Side-chain substitutions in an antibody Fv against phosphoribosyl-AMP cyclohydrolase

The target was phosphoribosyl-AMP cyclohydrolase from Candidatus Altiarchaeales archaeon HGW-Altiarchaeales-1: MLKKRKIDNFDLYTVIAQDYKTNEILMVAYANDEAIIKTYETGKVYYFSTSRKQLWLKGETSGHFQYVKEIYIDCDGDVILYKIEQIGAACHTGNRSCFFRKIE

The starting Fv, with each chain numbered sequentially, was: VH: QVHLQQSGAELLRPGTSVKMSCKASGYTYFRLHIGWTKQRPGHGLEWIGDIDLEDGDTNYNEKFKGKATLTADKSSSTAYMQFSSLTSEDSAIYYCARVLRIGERGRYPLYWGQGTSVTVSS VL: DIILTQDELSNPVTSGESVSISCRSSKSLVDSGGITYLNWFLQRPGQSPQLLIYLVSVRFSGVSDRFSGSGSGTDFTLEISRVKAEDVGVYYCQQNYDYPYTFGGGTKLEIK

Computed backbone of the complex, before any changes:
Amino acid sequence: MLKKRKIDNFDLYTVIAQDYKTNEILMVAYANDEAIIKTYETGKVYYFSTSRKQLWLKGETSGHFQYVKEIYIDCDGDVILYKIEQIGAACHTGNRSCFFRKIE
Amino acid sequence: QVHLQQSGAELLRPGTSVKMSCKASGYTYFRLHIGWTKQRPGHGLEWIGDIDLEDGDTNYNEKFKGKATLTADKSSSTAYMQFSSLTSEDSAIYYCARVLRIGERGRYPLYWGQGTSVTVSS
Amino acid sequence: DIILTQDELSNPVTSGESVSISCRSSKSLVDSGGITYLNWFLQRPGQSPQLLIYLVSVRFSGVSDRFSGSGSGTDFTLEISRVKAEDVGVYYCQQNYDYPYTFGGGTKLEIK
């Protein structure tokens, strides 16, 4: 069973987006029920932005859409994994992945 | 495109049983959940229960426990509903629906089958 | 069981006008995270129910923007603008907050 977590006073699911060909981890974001249903309906990934308090179609402005290929949940239902085709950069910084900074 | 094909109309006698089917087709990213709803003329819609075809987990409306039995065949993507000890009150149209299950409360019957008409008469 | 009550429309509706359909719940449909579990369905004559609105106000894929949902807690409204012949049928609200899931009694829309 997929579990919600309280994030900034919203009950949300945690989502990991992974490149379906390379297995590169691209980003982590959050989704509510609406985002998941919209993703199912369209095949394009929607998230929920806690800062904007609204639904977010990934790539709507940049054209850097994420097309769903497969969906998994982890063993305890804590996280959704979207295996996706990523158009362009996943990160708003222009990097393919949001995980480009090595920790000291 | 999700499609649900239900079995044909049934004419039955009181005291017998019936087993109807709902076959799902079309790709989806989510586990196959099928929910069942009863509609009697003039009585609106009543949720009967749902079943997860992956593991056979079921949830029933208490009103239909002992009356309805939900089963599934994962390999054929088919859900079944059996009613026992039929009475005239069981005469209805029975719908299956593809349910998107999201977490604890997110059960959304997104796509519906065409319905199976059941008539119970002496 | 959560009871959903829908009022009847008193008269057939004139094509092109707007109509509001109400749904009242015997219990709040809001979870601890502020999410409200109320959906709307249309059943056209001789057809299966079809989903129109979920989460109070979100239109399902392919549903005209003439349909809008609103409400809070226990009181909900479906609004249909510029009513067309294709809108004829019975409108049901449905709660997926707690088992057993329940439907309202339905509100029949007819056009004169």

All structures and effects described here were computed, and none was confirmed by experiment.

The first variant changed heavy glycine 103 to leucine in CDR-H3, where the glycine only grazed target Met1, Leu2 and Tyr13. Under this substitution, predicted affinity for the target went up. The leucine packed against target Tyr13, Asp33, Ile36 and Ile37, while heavy Ile102 left the first three for target Leu2, Ile73 and Ile80. The added side chain probably let the loop cover more nonpolar surface. This variant became the running best.

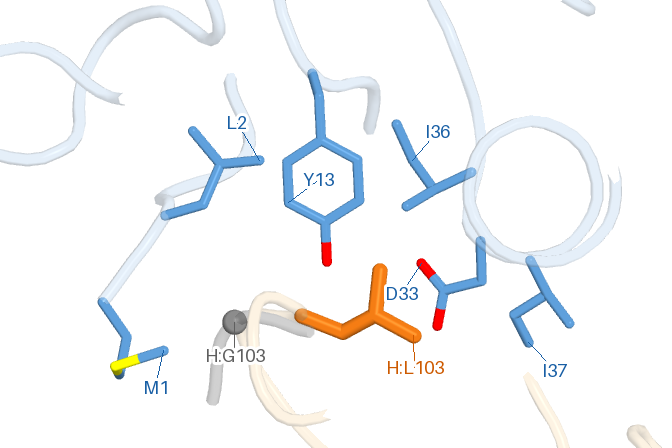
Heavy glycine 103 to leucine near target Tyr13, Asp33, Ile36 and Ile37, with the old residue gray, the new one orange and the target blue. Throughout, dashed lines are the polar contacts of just the one model drawn; the text counts only contacts that most of the models share.

The next variant changed light serine 32 to proline, glycine 33 to aspartate and serine 61 to arginine. Light Ser32 had no stable contact, Gly33 brushed target Asp11, and Ser61 hydrogen-bonded to target Glu41. Given these substitutions, predicted binding dropped. The arginine still bonded to Glu41, but the aspartate put a negative charge beside Asp11, and heavy Ile102 lost target Ile73 and Ile80. Repulsion may have contributed, and the variant was set aside.

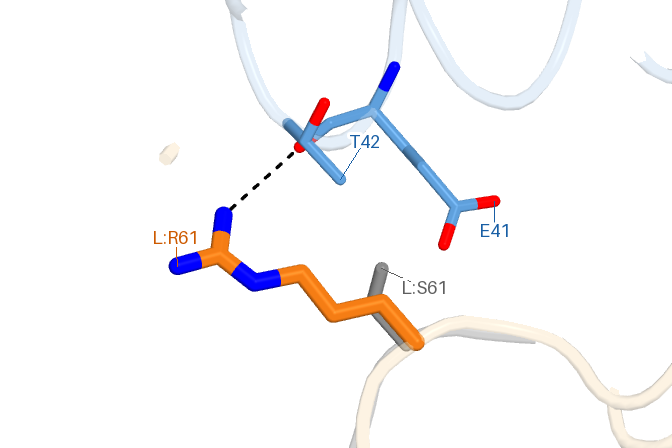
Light serine 61 to arginine beside target Glu41 and Thr42.

Heavy leucine 100 to isoleucine and tyrosine 108 to arginine were then combined with light serine 32 to aspartate. Both heavy residues rested on target Ile37, Leu100 also met target Tyr40, and the serine had no regular partner. With this combination, the binder was predicted to bind far worse, and it was discarded. No reliable complex emerged, so contacts could not explain the loss, though arginine is generally a poor match for a nonpolar residue like Ile37.

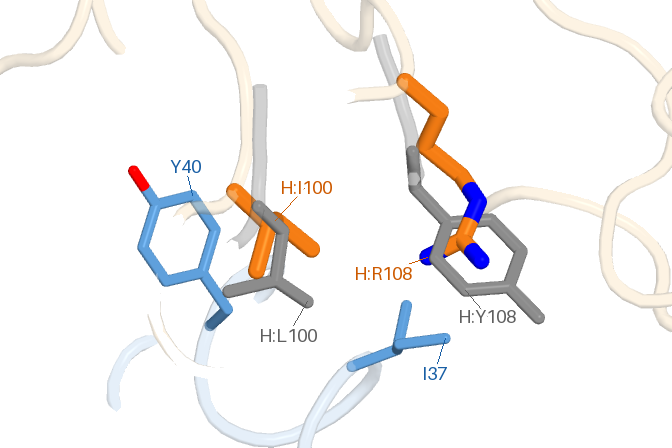
Heavy leucine 100 to isoleucine and tyrosine 108 to arginine near target Ile37 and Tyr40.

Another variant changed heavy tyrosine 29 to phenylalanine, heavy leucine 100 to phenylalanine and light isoleucine 35 to methionine. In CDR-H1, Tyr29 lay against target Gly43, Val68 and Ile71. Heavy Leu100 covered target Ile37 and Tyr40, and light Ile35 skimmed target Lys4 and Asp33. Under these substitutions, computed affinity went down, and none was kept. The new side chains added packing on target Lys69, Ile36 and Asp33, respectively, but heavy Ile102 lost target Ile80 and light Ser61 lost a hydrogen bond to target Glu41. Local gains may have disturbed the fit elsewhere.

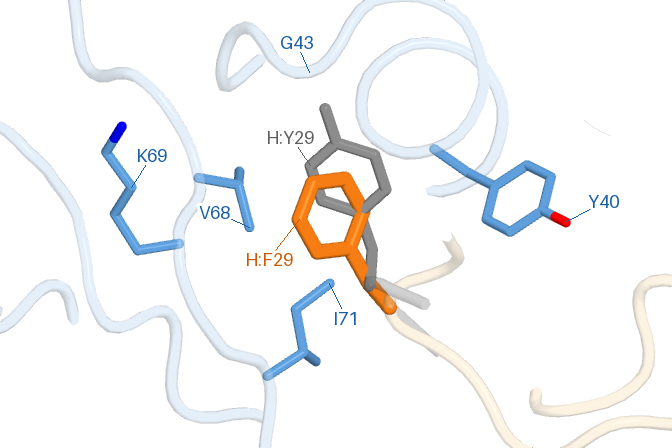
Heavy tyrosine 29 to phenylalanine among target Gly43, Val68, Lys69 and Ile71.

Heavy tyrosine 29 to phenylalanine returned alongside heavy leucine 32 to asparagine and glutamate 104 to phenylalanine. Leu32 had no lasting contact, whereas Glu104 packed on and hydrogen-bonded to target Lys4 and Tyr13. Modelled binding, given these three, dropped sharply, and the running best stood. Heavy Phe29 again reached target Lys69, but Phe104 held no stable contact, and heavy Ile102 left target Leu2, Ile73 and Ile80. Losing the glutamate's anchorage may have unseated CDR-H3.

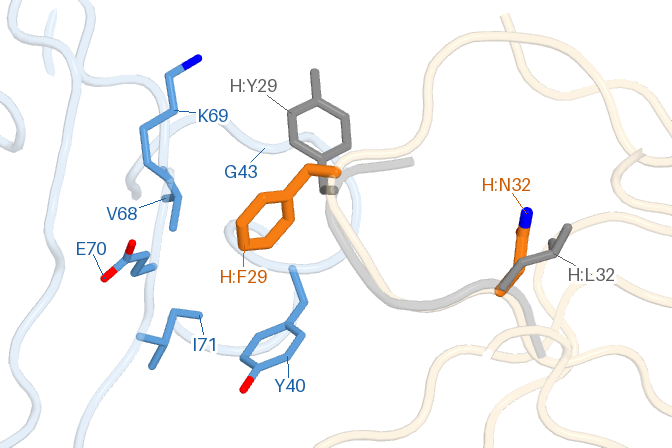
Heavy tyrosine 29 to phenylalanine and leucine 32 to asparagine near target Tyr40, Val68 and Ile71, with the old binder superimposed on the new pose.

The following variant changed heavy glutamate 104 to aspartate, heavy tyrosine 111 to leucine and light leucine 55 to glutamate. Heavy Glu104 held target Lys4 and Tyr13, heavy Tyr111 grazed target Tyr40 and Glu41, and light Leu55 lay on target Asp33 and Glu34. This binder ended up binding far worse in the prediction and was rejected. Its placement was too uncertain to read contacts from, but a glutamate facing two acidic residues could plausibly be repelled.

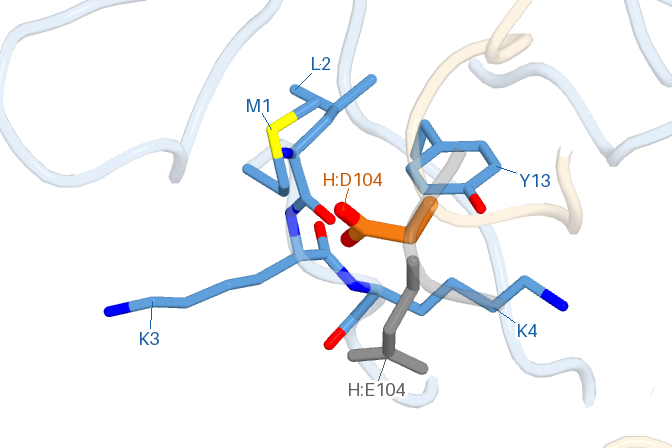
Heavy glutamate 104 to aspartate near target Lys4 and Tyr13, with the variant superimposed on the earlier pose.

Light tyrosine 37 to tryptophan, tyrosine 54 to asparagine and phenylalanine 60 to leucine came next. Tyr37 brushed target Lys4 and Asp33. The framework residue Tyr54 packed on target Ile37 and hydrogen-bonded to target Glu41, which light Phe60 also touched. Under these substitutions, expected affinity fell steeply, so they were dropped. No dependable pose was available to show why, although asparagine has neither the reach nor the ring of tyrosine.

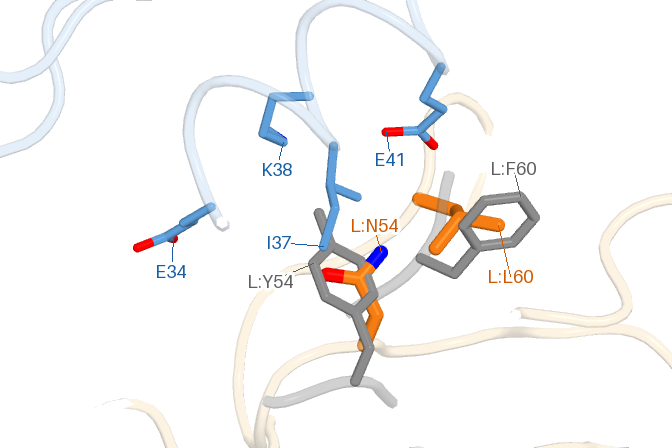
Light tyrosine 54 to asparagine and phenylalanine 60 to leucine near target Ile37 and Glu41.

Heavy tyrosine 108 to phenylalanine and tyrosine 111 to asparagine were joined by light tyrosine 54 to serine. Heavy Tyr108 and light Tyr54 shared target Ile37, with Tyr54 also bonding to target Glu41, while heavy Tyr111 was marginal. Given this set, predicted binding dropped a long way, leaving the running best unchanged. Heavy Phe108 kept Ile37, but Asn111 lost touch with the target, and light Ser54 only grazed Ile37 and made no bond to Glu41. The small polar residues were probably too short to reach the target's helix.

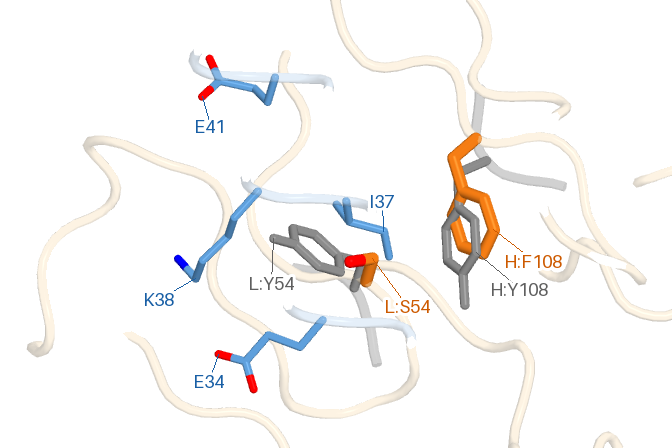
Light tyrosine 54 to serine and heavy tyrosine 108 to phenylalanine near target Ile37 and Glu41.

The next variant changed heavy tyrosine 29 to tryptophan, light phenylalanine 60 to methionine and light serine 61 to isoleucine. The tyrosine covered target Gly43, Val68 and Ile71, and both light residues met target Glu41. With these, the binder was predicted to bind better. The tryptophan added target Tyr40 and Lys69, and the methionine stayed on Glu41. The isoleucine kept the backbone hydrogen bond to Glu41 and packed on it and target Thr42. Light Tyr54 and the backbone of light Arg59 gained bonds to target Lys38, although heavy Glu104 lost target Lys4 and heavy Phe30 lost target Ile71. Broader packing and the new bonds probably outweighed those losses. No single substitution could be credited, and all three entered the running best.

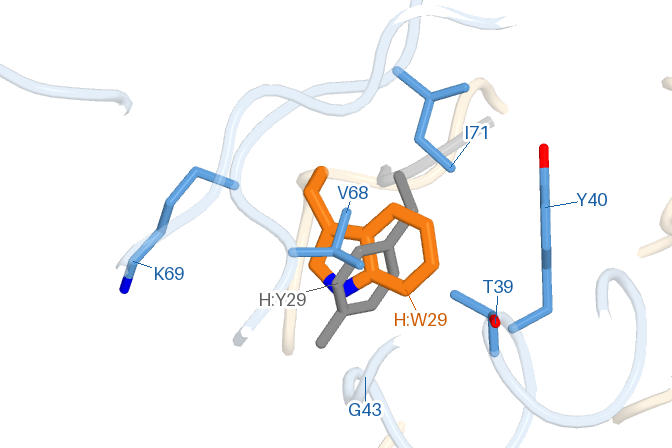
Heavy tyrosine 29 to tryptophan among target Tyr40, Gly43, Val68, Lys69 and Ile71.

Heavy leucine 100 to isoleucine, arginine 101 to asparagine and leucine 110 to serine followed. Leu100 packed on target Ile37 and Tyr40, Leu110 brushed the same pair, and Arg101 skimmed target Met1. Under these substitutions, modelled affinity went down greatly, and they were discarded. The binder shifted on the target: heavy Ile100 kept only Tyr40, Asn101 just reached it, and Ser110 had no stable contact. Heavy Ile102 and Leu103 also changed partners, suggesting that the loop's fit depended on the residues around its main contacts.

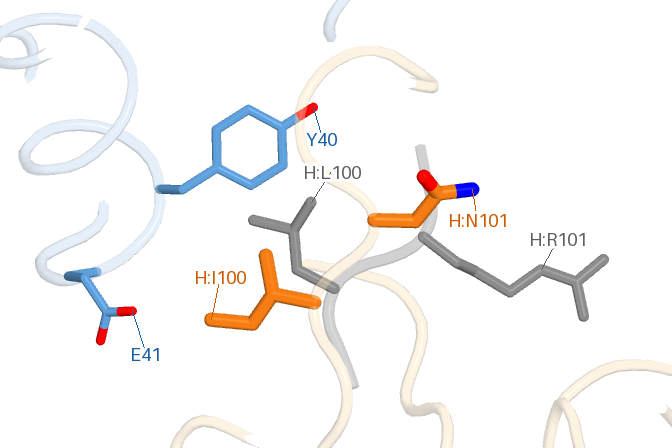
Heavy leucine 100 to isoleucine and arginine 101 to asparagine near target Tyr40 and Glu41, with the old binder superimposed on the new pose.

Heavy leucine 110 to phenylalanine and tyrosine 111 to glutamine were then tried with light valine 58 to tyrosine. Both heavy residues lay at the fringe of target Tyr40, and the valine packed on target Glu34. Computed binding, given these substitutions, dropped heavily, and the variant was set aside. Neither new heavy residue held a contact. Light Tyr58 stayed on Glu34, but light Leu55 lost it and light Tyr54 lost its bond to target Glu41, perhaps through crowding by the added rings.

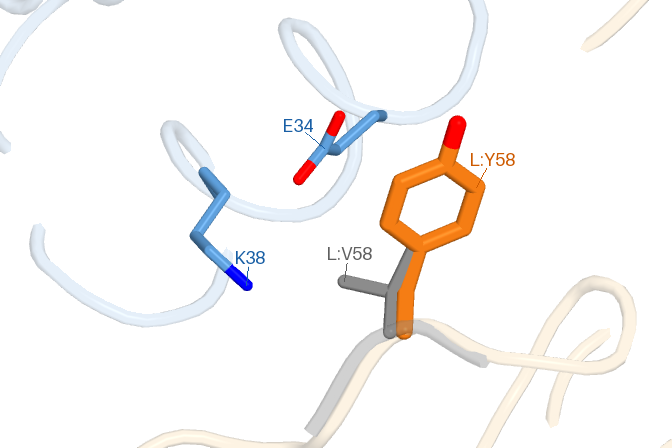
Light valine 58 to tyrosine beside target Glu34 and Lys38.

Another variant changed heavy tryptophan 29 to aspartate, heavy leucine 110 to isoleucine and light isoleucine 61 to valine. Heavy Trp29 spanned the patch from target Tyr40 to Ile71, heavy Leu110 grazed target Ile37 and Tyr40, and light Ile61 covered target Glu41 and Thr42. As for this trio, the binder was expected to bind worse, and it was not kept. The aspartate gave up the ring's packing and sat near the like charge of target Glu70, a likely penalty even though heavy Phe30 picked up target Val68 and Ile71. Heavy Ile110 remained marginal, light Val61 lost Thr42, and light Tyr54 lost its bond to Glu41.

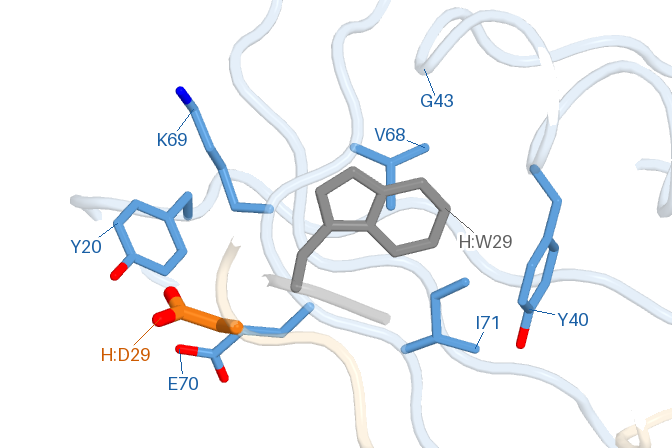
Heavy tryptophan 29 to aspartate near target Tyr40, Val68, Glu70 and Ile71.

Heavy tyrosine 111 to tryptophan was tested alone, at a position that only brushed target Tyr40 and Glu41. Under this substitution, predicted affinity held about steady. The larger ring packed on Glu41, but that peripheral contact apparently added little, and the running best kept its tyrosine.

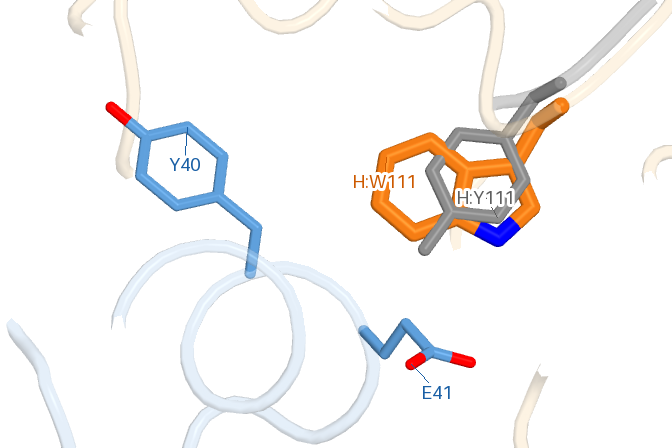
Heavy tyrosine 111 to tryptophan beside target Tyr40 and Glu41.

Light isoleucine 61 to tyrosine was also tested alone. The isoleucine packed on target Glu41 and Thr42, with a backbone hydrogen bond to Glu41. Given the tyrosine, modelled binding dropped, so isoleucine stayed. Those contacts all survived, but light Tyr54 lost its bond to target Lys38. The bulkier ring may have disturbed the seating of CDR-L2 and its neighbors.

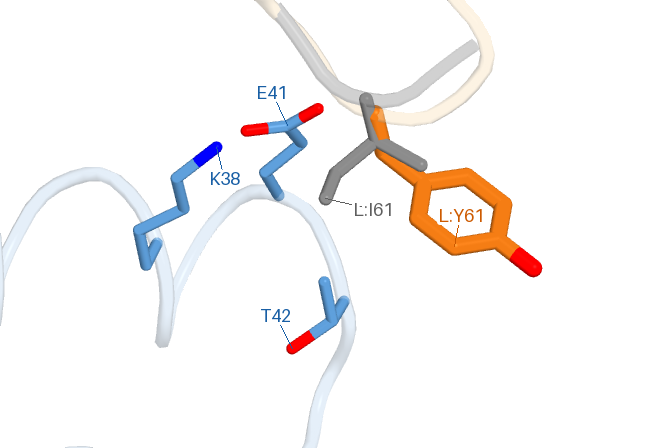
Light isoleucine 61 to tyrosine near target Lys38, Glu41 and Thr42.

Heavy tyrosine 111 to tryptophan was then combined with heavy arginine 98 to glutamine and light leucine 29 to isoleucine. Only the tyrosine had any steady contact, and that was a light touch on target Tyr40 and Glu41. This binder ended up binding better in the prediction, and all three were carried into the running best. The contacts were essentially unchanged and did not explain the gain. Since the tryptophan alone had been neutral, one or both of the others probably mattered, perhaps by influencing loop shape.

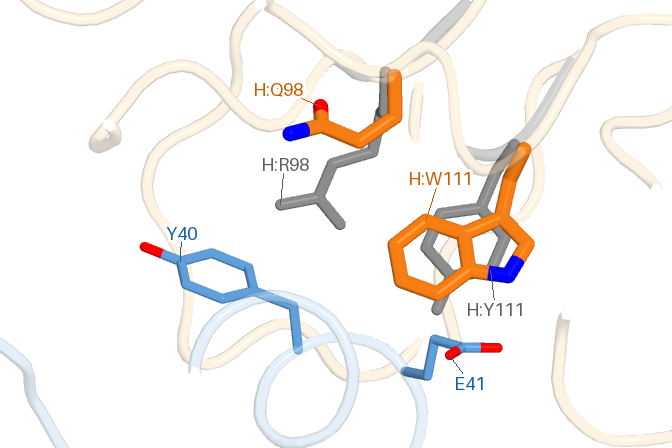
Heavy tyrosine 111 to tryptophan and arginine 98 to glutamine near target Tyr40 and Glu41.

Heavy leucine 110 to methionine replaced a residue that grazed target Ile37 and Tyr40. Under this substitution, computed affinity stayed roughly where it was, and leucine was retained. The methionine packed on both residues and on target Glu41. Its flexibility may have cost about as much as the extra packing supplied.

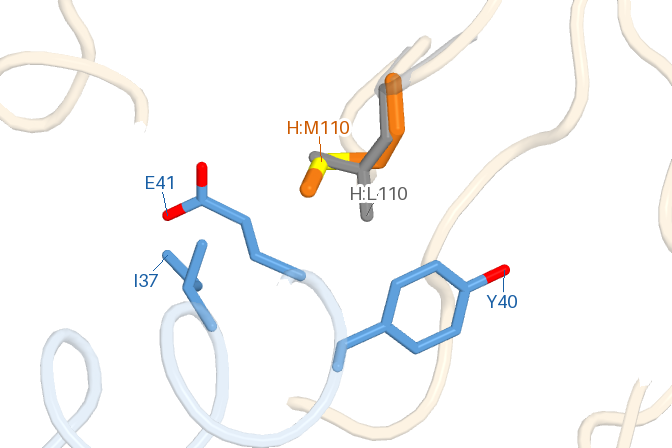
Heavy leucine 110 to methionine near target Ile37, Tyr40 and Glu41.

Heavy phenylalanine 30 to arginine came with light tyrosine 54 to tryptophan and light isoleucine 61 to valine. The phenylalanine lay on target Tyr40, the tyrosine packed on target Ile37 and bonded to target Lys38 and Glu41, and the isoleucine covered Lys38, Glu41 and Thr42. Predicted binding, given these substitutions, dropped, and none was adopted. Heavy Arg30 bonded to the backbone of target Tyr40 and Glu41. Light Trp54 packed more widely but lost both hydrogen bonds, light Val61 retained only Glu41, and light Arg59 lost Lys38. The weakened light-chain grip probably outweighed the new bonds.

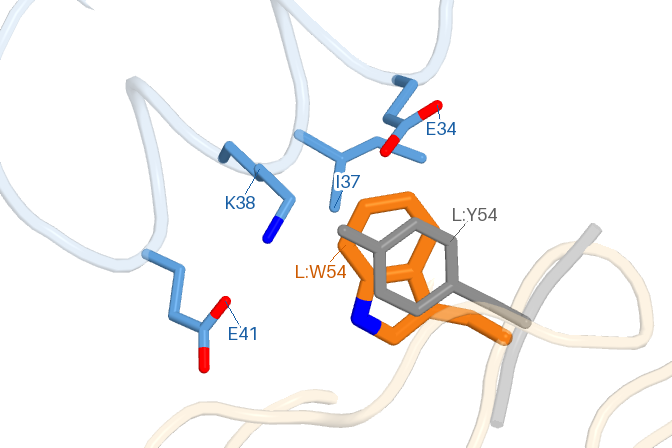
Light tyrosine 54 to tryptophan among target Glu34, Ile37, Lys38 and Glu41.

A further variant changed heavy tryptophan 29 to tyrosine, heavy glutamate 104 to tryptophan and light glycine 33 to arginine. Heavy Trp29 covered its broad patch, heavy Glu104 held target Tyr13, and the glycine brushed target Asp11. As for this set, the binder was predicted to bind far worse, and it was rejected. Heavy Trp104 kept Tyr13, and light Arg33 formed a salt bridge with target Asp33. However, heavy Tyr29 missed target Tyr40 and Ile71, and light Tyr54 lost its bond to target Glu41. These losses probably contributed, but did not clearly account for so large a fall.

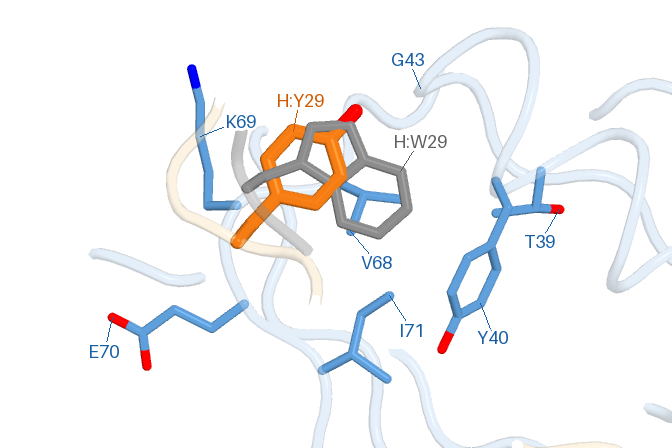
Heavy tryptophan 29 to tyrosine near target Tyr40, Val68, Lys69 and Ile71.

The overall best design carried heavy Trp29, Gln98, Leu103 and Trp111 with light Ile29, Met60 and Ile61. It was predicted to bind far better than the starting Fv, through a confidently modelled interface.

Its sequence was: VH: QVHLQQSGAELLRPGTSVKMSCKASGYTWFRLHIGWTKQRPGHGLEWIGDIDLEDGDTNYNEKFKGKATLTADKSSSTAYMQFSSLTSEDSAIYYCAQVLRILERGRYPLWWGQGTSVTVSS VL: DIILTQDELSNPVTSGESVSISCRSSKSIVDSGGITYLNWFLQRPGQSPQLLIYLVSVRMIGVSDRFSGSGSGTDFTLEISRVKAEDVGVYYCQQNYDYPYTFGGGTKLEIK

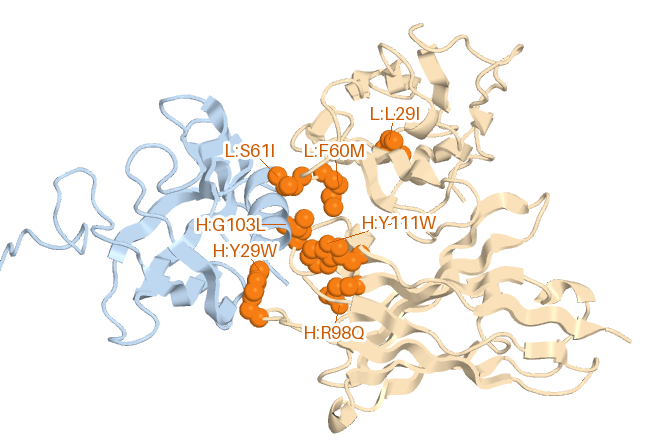
The whole final complex, with the target pale blue, the binder pale orange and side chains that differ from the start as orange spheres.

The predictions favored nonpolar coverage of the target helix around Ile36, Ile37 and Tyr40. Heavy Leu100, Phe30 and Tyr108 supplied part of it. Heavy Leu103, the only substitution shown to help on its own, extended it toward target Tyr13, while heavy Ile102 reached target Leu2 and Ile73. The best design placed a large aromatic, heavy Trp29, over target Gly43, Val68, Lys69 and Ile71.

On the helix's charged side, the predictions favored light Tyr54, whose ring packed on target Ile37 while it hydrogen-bonded to Lys38 and Glu41. Medium-sized nonpolar residues at light 55, 58, 60 and 61 lay along the target's acidic side chains, supported by backbone bonds from light 59 and 61. At light 61, isoleucine was preferred to tyrosine.

The predictions argued against acidic residues facing target Asp11, Asp33, Glu34 or Glu70, and against small polar residues at heavy 110 and 111. Every variant replacing heavy Leu100, Glu104, Tyr108 or light Tyr54 also fared worse, although each of these lessons came from combined substitutions. Extra contacts alone were not favored when they lay at the rim or came at the expense of established packing and hydrogen bonds.